The target is a Knr4/Smi1-like domain-containing protein from Sorangium cellulosum.

Target sequence: MERAEQALKCKLHPLHRRLLQEVGNGGFGPANGLIGLPGGKVDDDGRSVVELREQLFADPTGAGVPAQVVPLCDWGSGTWSCVDEDTGHVLMLDETGLTDTQISLHDWMADWVNGVLLAERLFTFEERSGINPFTKTPMIARLRSRPIGVPYRGRTS

Starting nanobody, numbered sequentially rather than by an antibody scheme: QVQLQESGGGLVQAGGSLRLSCTASGRGYIINIMGWFRQAPGKEREFVATVYIKDGSTDYADSVKGRFTISRDNAKNTVYLQMNSLKPEDTAVYYCAAEATDIFDRRSTGIYWGQGTQVTVSS

Folding the sequences together gives this model.
Amino acid sequence: MERAEQALKCKLHPLHRRLLQEVGNGGFGPANGLIGLPGGKVDDDGRSVVELREQLFADPTGAGVPAQVVPLCDWGSGTWSCVDEDTGHVLMLDETGLTDTQISLHDWMADWVNGVLLAERLFTFEERSGINPFTKTPMIARLRSRPIGVPYRGRTS
Amino acid sequence: QVQLQESGGGLVQAGGSLRLSCTASGRGYIINIMGWFRQAPGKEREFVATVYIKDGSTDYADSVKGRFTISRDNAKNTVYLQMNSLKPEDTAVYYCAAEATDIFDRRSTGIYWGQGTQVTVSS
Repeated sequence: MERAEQALKCKLHPLHRRLLQEVGNGGFGPANGLIGLPGGKVDDDGRSVVELREQLFADPTGAGVPAQVVPLCDWGSGTWSCVDEDTGHVLMLDETGLTDTQISLHDWMADWVNGVLLAERLFTFEERSGINPFTKTPMIARLRSRPIGVPYRGRTS
Repeated sequence: QVQLQESGGGLVQAGGSLRLSCTASGRGYIINIMGWFRQAPGKEREFVATVYIKDGSTDYADSVKGRFTISRDNAKNTVYLQMNSLKPEDTAVYYCAAEATDIFDRRSTGIYWGQGTQVTVSS
């Protein structure tokens, strides 16, 4: 744990630390499961949260993500859940930046444990009525869109 | 979102052959169906061929049966359209399309389209 926090240059939120130590070093939770610290569950590109954060936030434009933000899981299509390790708030990262969901890590995990459809709380969806061009039958196309929340403002002090 | 990239279009003489390719990319989706549609100038977009990913079954428009073959590379999320015995009336922009479902919300199914590739058959 201490070596991973040194590599991340941040201290994990108490609940995030307990999840990784007491439940498992990733491989459980929303989406395809939490990405672990080194030695645990890796993402589809073989990255721990240490490598993933470096790569997601290595922005040559200089608009990097605050050091307290750590990835949690991959929702696909360039979208991740992250946590603000200082506040315990779940954030969503996409091409437009970070959105504060205003959901605590506790409630985010509790929703998953209770079988809540987290995607419906985390994203807007766009629906279009039309004809499925393959089956030639009516369909309501439903597409995942933007994260729900407010722009992330980072540390308050 | 699923992204589709077509290739293989071009100019060919009547009676010739072309092979189109379409590669689907994007994480977080299961692709259910892939296929090809075409749109000639001044006409509506029309179905050409489809392959159902789960069972590999195929379907074709009557106008291309026996001349066109749709196939799939299971390892690469890629479908091909082999077009033989081409006729001037096959001239069109050919669009790849896919039906895909969100892994994390199975009620979220959508239709995705490529940008299209031009096929021109000269007489």

Every structure and effect described here is computed, not measured.

What does Y52I/G110R do to the binder? Y52 in CDR2 grazes target F134 and T135, while G110 in CDR3 lies lightly against target A141, R142 and L143.

Prediction: The candidate is a much poorer predicted binder, with no reliable pose. Arginine may be too bulky and too positive beside target R142, though the two swaps cannot be separated.

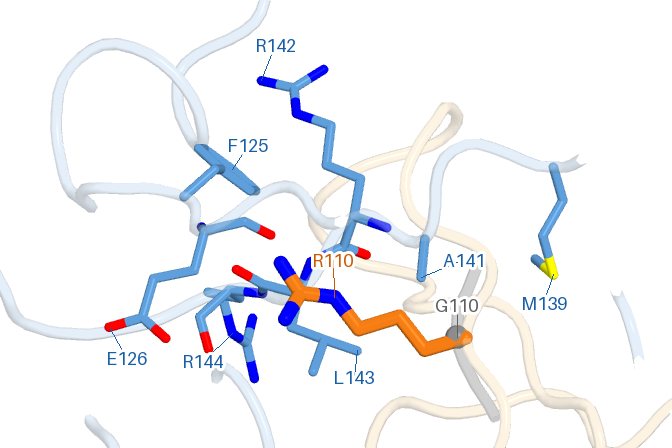
G110R laid onto the parent's pose near target A141, R142 and L143, with the old side chain gray, the new one orange and target residues blue. The close-ups each come from a single predicted structure, whose polar contacts are dashed; the text goes by what most predictions agree on, which may be fewer bonds.

How does D102G/R107S/S108E/G110K fare, all within CDR3? D102 and R107 form salt bridges with target R144 and E120, respectively. S108 rests on target F125 and R142, and G110 brushes the same strand as R142.

Prediction: This is a far poorer predicted binder that the model cannot place with confidence. Giving up two salt bridges at once is a plausible cause.

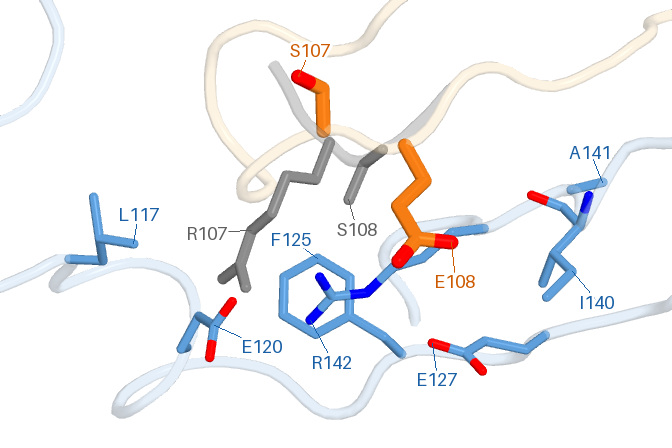
S108E and R107S laid onto the parent's pose near target E120, F125 and R142.

What about D105Y alone? This CDR3 aspartate pairs with target R142 but also sits near the like charge of target E120.

Prediction: The swap gives a better predicted binder and becomes the parent sequence. Y105 lies against target L117, A119, E120, F125 and R142, hydrogen bonding to E120 and R142. Binder S108 trades its packing on R142 for a hydrogen bond to that residue's backbone. Broader contact and relief of the repulsion probably outweigh the lost salt bridge.

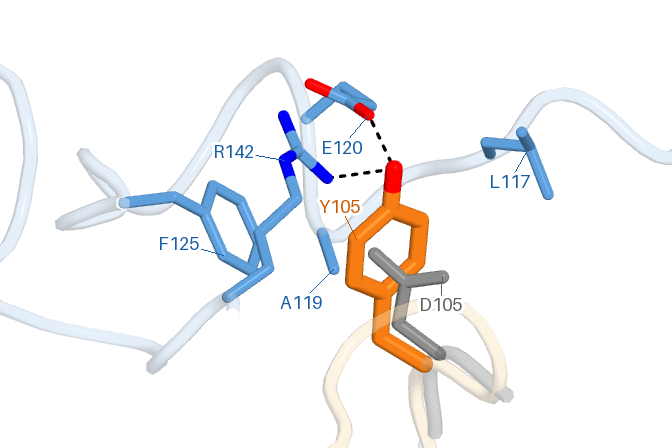
D105Y among target L117, A119, E120, F125 and R142.

Next is E99L. How does leucine compare with a CDR3 glutamate that hydrogen bonds to target N132 and leans on target F134?

Prediction: It makes a much poorer predicted binder, and no dependable pose emerges. Leucine could suit a phenylalanine neighbor, but its side chain cannot hydrogen bond, which suggests the link to N132 matters.

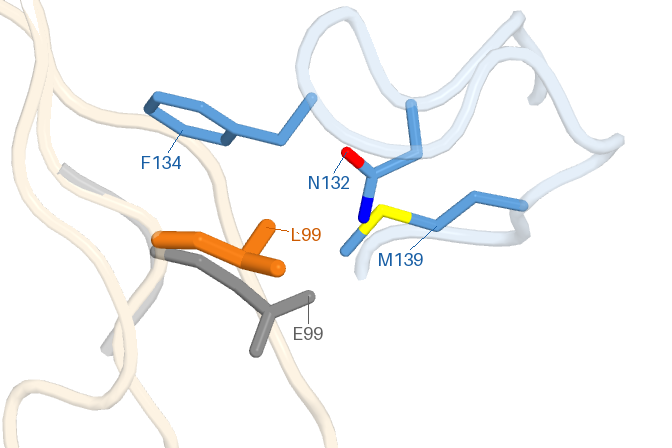
E99L laid onto the parent's pose near target N132, F134 and M139.

What follows from T109L/I111K in CDR3? T109 touches target M139 and pairs backbone to backbone with target R142. I111 nestles against target P133, F134 and M139.

Prediction: A far poorer predicted binder results, without a trustworthy pose. A charged lysine on that hydrophobic patch is the likelier culprit, although neither swap is tested alone.

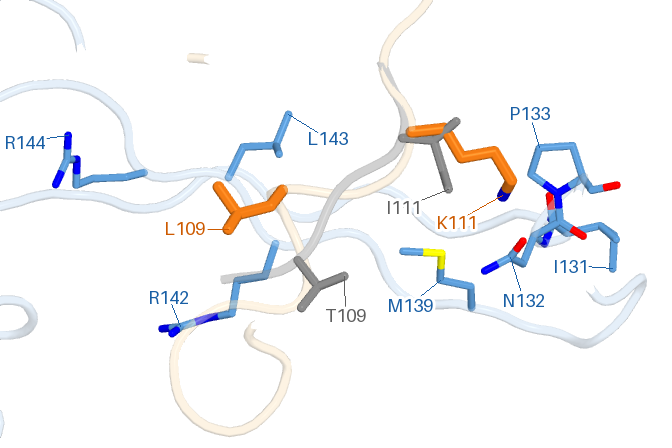
I111K and T109L laid onto the parent's pose near target P133, M139 and R142.

Where does R27N/A97D/D102F/F104Y lead? R27 in CDR1 forms salt bridges with target D44 and D45. In CDR3, A97 touches target F134, D102 pairs with target R144, and F104 covers target A31, N32 and W75.

Prediction: The candidate is a much poorer predicted binder whose placement is uncertain. It removes charge pairs at two sites and brings an acid up to F134, any of which could hurt.

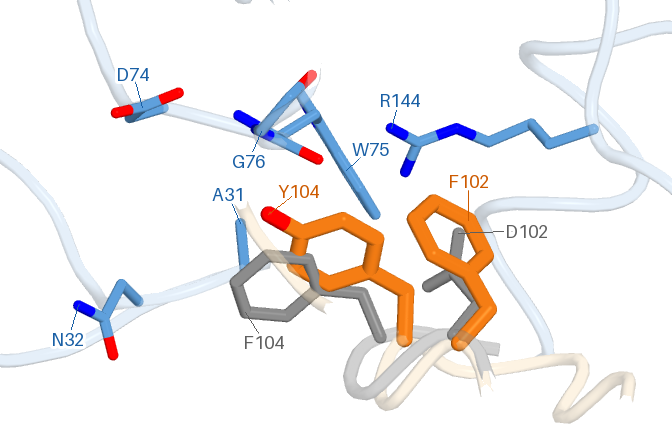
F104Y and D102F laid onto the parent's pose near target N32, W75 and R144.

What is the effect of R27T/F104M/Y105F/Y112F? R27 pairs with target D44 and D45, F104 sits on target A31, N32 and W75, Y105 hydrogen bonds to target E120 and R142, and Y112 skims target L143.

Prediction: This one is a poorer predicted binder. T27 makes only a backbone hydrogen bond to target S77, and M104 loses N32. F105, lacking the hydroxyl, shifts toward target W75, F123 and R144, while F112 settles on L143. The lost polar contacts likely outweigh the new packing.

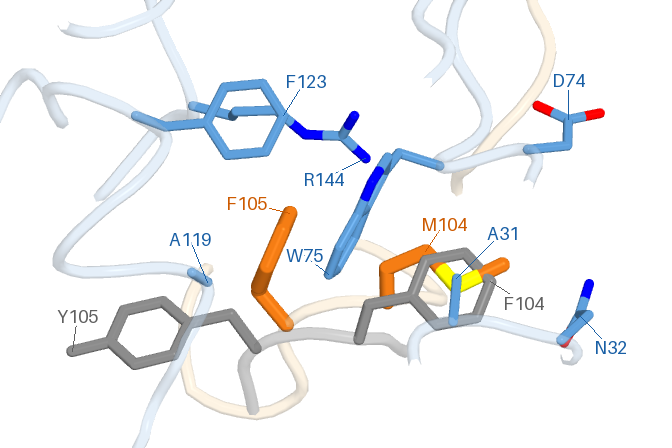
Y105F and F104M near target A31, W75, A119, F123 and R144.

How does the binder respond to F104Y/S108N/G110L/Y112S? F104 lies on target A31, N32 and W75, and S108 hydrogen bonds to the backbone of target R142 and R144. G110 and Y112 both lightly touch target L143.

Prediction: It becomes a far poorer predicted binder. Y104 keeps the same partners, N108 still bonds to R142, L110 presses on target A141, and S112 has no lasting contact. Binder T109 loses its backbone bond to R142, so the added bulk may be pushing CDR3 off that strand.

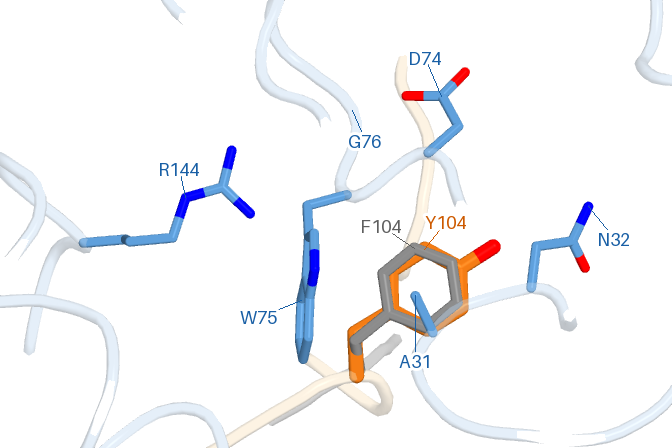
F104Y beside target A31, N32 and W75.

And Y105D/R107G/T109I/G110I? Y105 spans target L117, A119, E120, F125 and R142, while R107 now only grazes L117 and R142. T109 holds the backbone of R142, and G110 brushes target M139, A141 and L143.

Prediction: Together they make a poorer predicted binder. D105 regains both its salt bridge to R142 and its repulsion with E120, and G107 has no steady partner. I109 touches M139, I110 touches L143, and binder R106 reaches L117. Binder positions 108 and 109 both lose their bonds to the R142 backbone, which may explain the decline.

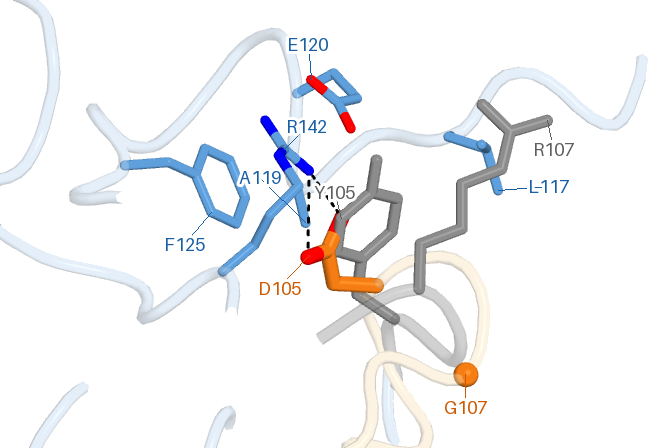
Y105D and R107G near target L117, E120, F125 and R142.

What happens with D102Q, which puts a neutral amide in place of the acid paired with target R144?

Prediction: The result is a much poorer predicted binder with no convincing pose. Glutamine is polar but cannot form a salt bridge, so the charge appears important.

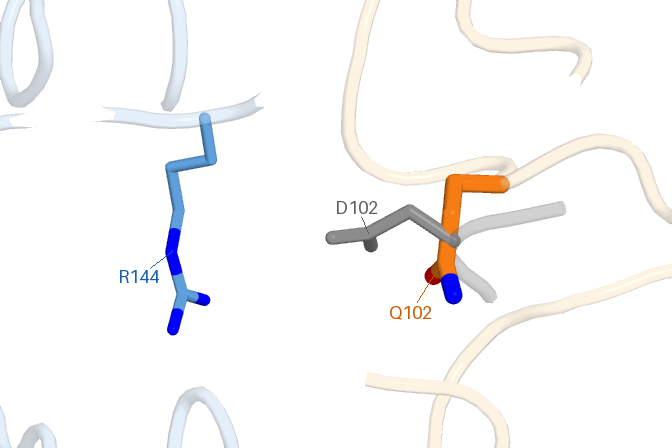
D102Q beside target R144.

How does F104Q/T109Y compare with the parent sequence? F104 rests on target A31, N32 and W75, and T109 meets target M139 and the backbone of target R142.

Prediction: It is a far poorer predicted binder. Q104 still touches A31 and W75 and hydrogen bonds to the N32 backbone, while Y109 keeps both of threonine's contacts. The contacts do not explain so large a drop.

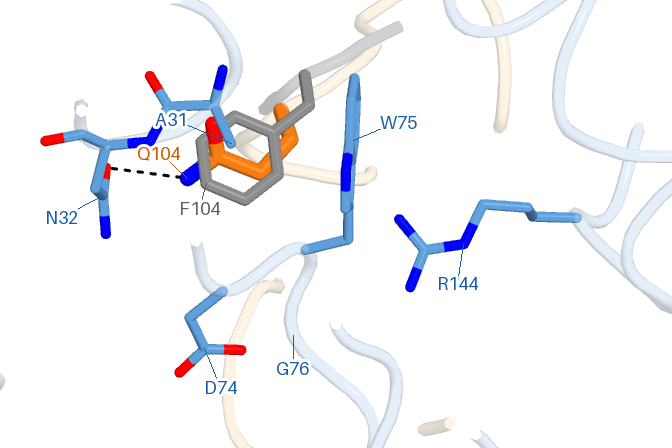
F104Q beside target A31, N32 and W75.

What comes of I30T/I103R/Y105D/R106P? I30 in CDR1 and I103 and R106 in CDR3 have no steady target partners. Y105 packs broadly and hydrogen bonds to target E120 and R142.

Prediction: The candidate is a better predicted binder and takes over as the parent sequence. T30 stays out of contact, R103 hydrogen bonds to target N32, and P106 lies on target L117. D105 restores its salt bridge to R142 despite nearby E120, and binder S108 now packs against R142 and bonds to it away from the backbone. Proline may also stiffen the loop, but no single swap can claim the gain.

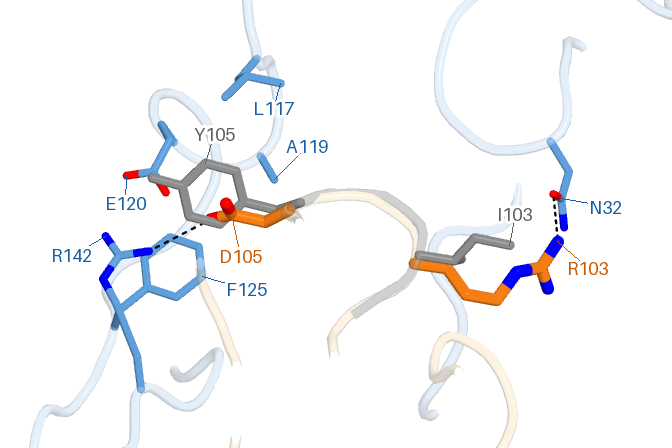
Y105D and I103R near target N32, E120, F125 and R142.

What does D102L do, setting a hydrophobic side chain where aspartate pairs with target R144?

Prediction: A poorer predicted binder emerges. L102 lies along R144 without a salt bridge, and binder S108 stops packing on target R142. As with glutamine, the missing charge is the likely cost.

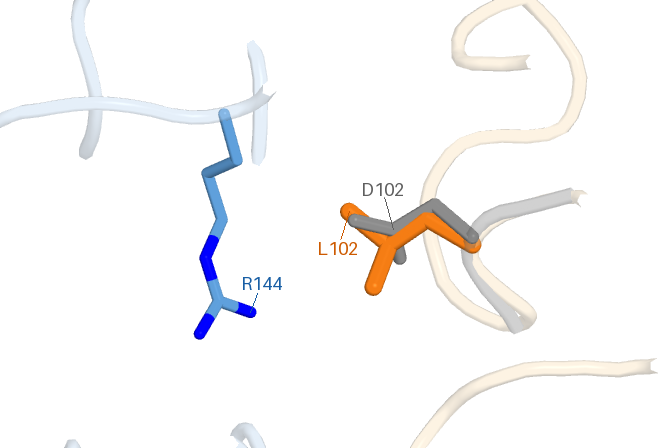
D102L beside target R144.

How about G28K/S108T? G28 in CDR1 skims target W75, G76 and R144. S108 touches target F125 and R142 and hydrogen bonds to the latter.

Prediction: This pair yields a better predicted binder and is kept as the parent sequence. K28 forms a salt bridge with target D44, hydrogen bonds to target N32, and runs along target D74, W75 and G76. T108 keeps F125 and the R142 bond and adds target L143, while binder D105 leaves F125. Lysine seems well matched to this acidic region, though threonine's extra methyl may also contribute.

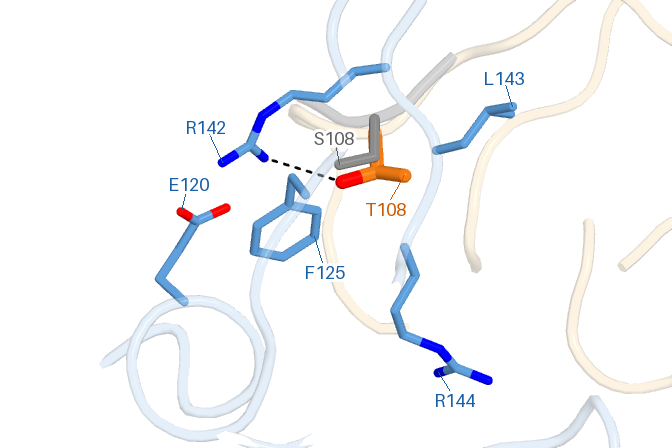
S108T among target F125, R142 and L143.

What is the outcome of E99Y/R107Y/T108G/G110E? E99 engages target N132 and F134, and R107 leans on target L117. T108 contacts target F125, R142 and L143, with G110 brushing the same strand.

Prediction: The swaps produce a much poorer predicted binder, with no settled pose. Replacing E99 was already costly alone, and stripping the side chain from position 108 probably adds to the damage.

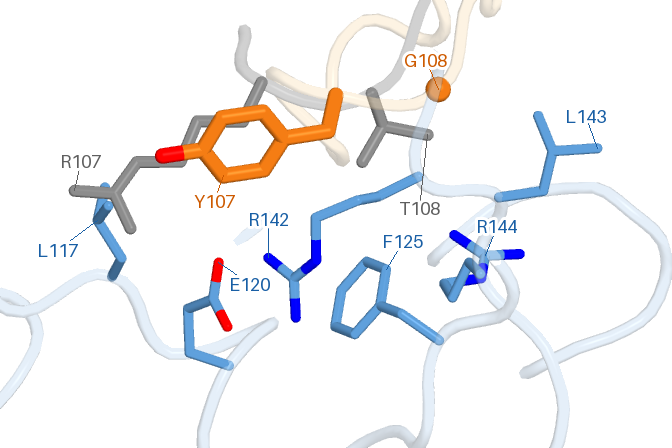
T108G and R107Y laid onto the parent's pose near target L117, F125 and R142.

Where does Y29F/R107G/T108G/G110I leave the binder? Y29 in CDR1 grazes target S77, R107 touches target L117, T108 holds target F125, R142 and L143, and G110 lies lightly by target A141.

Prediction: It is a far poorer predicted binder. F29 still grazes S77 and I110 presses on A141, but both new glycines only skim R142. Binder D105 trades target A119 for F125, and binder Q1 and K28 lose hydrogen bonds to target R144 and N32. The glycines likely remove packing and loosen the loop.

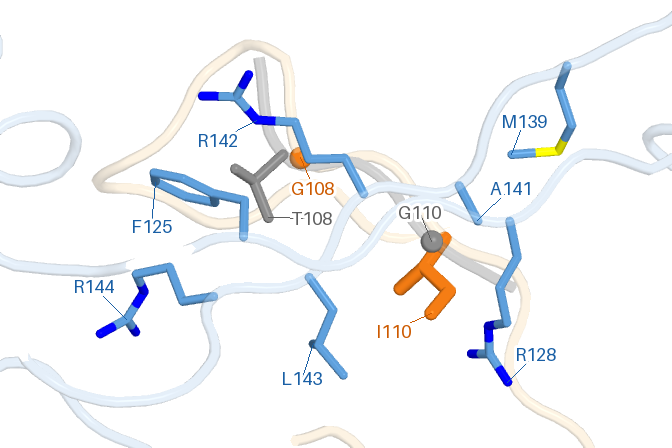
T108G and G110I near target F125, A141, R142 and L143.

The best design overall carries G28K/I30T/I103R/R106P/S108T, with position 105 back at its original aspartate. It is a far better predicted binder than the start, and its interface is modelled with confidence.

Final sequence: QVQLQESGGGLVQAGGSLRLSCTASGRKYTINIMGWFRQAPGKEREFVATVYIKDGSTDYADSVKGRFTISRDNAKNTVYLQMNSLKPEDTAVYYCAAEATDRFDPRTTGIYWGQGTQVTVSS

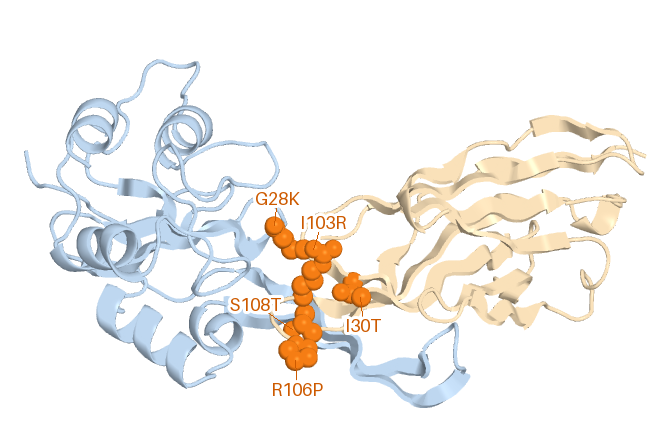
The whole final complex, with the target pale blue, the binder pale orange and side chains that differ from the start as orange spheres.

The predictions favor a binder whose CDR3 follows the target strand around R142. That means threonine or serine at 108, a backbone bond from T109, and probably glycine at 110, since every candidate enlarging it does worse, always alongside other swaps. Single swaps give the clearest support for an acid at 102 facing target R144 and for glutamate at 99 facing target N132. Position 105 accepts tyrosine or aspartate, each able to engage R142.

Elsewhere, the favored design places positive residues at 27 and 28 against target D45 and D44, phenylalanine at 104 on target W75, and proline at 106 on target L117. Binder I33, F37, A97, I111 and W113 form a hydrophobic surface for target P133 and F134. The predictions discourage adding charge to that surface, neutralizing D102 or E99, and reducing 107 and 108 to glycine.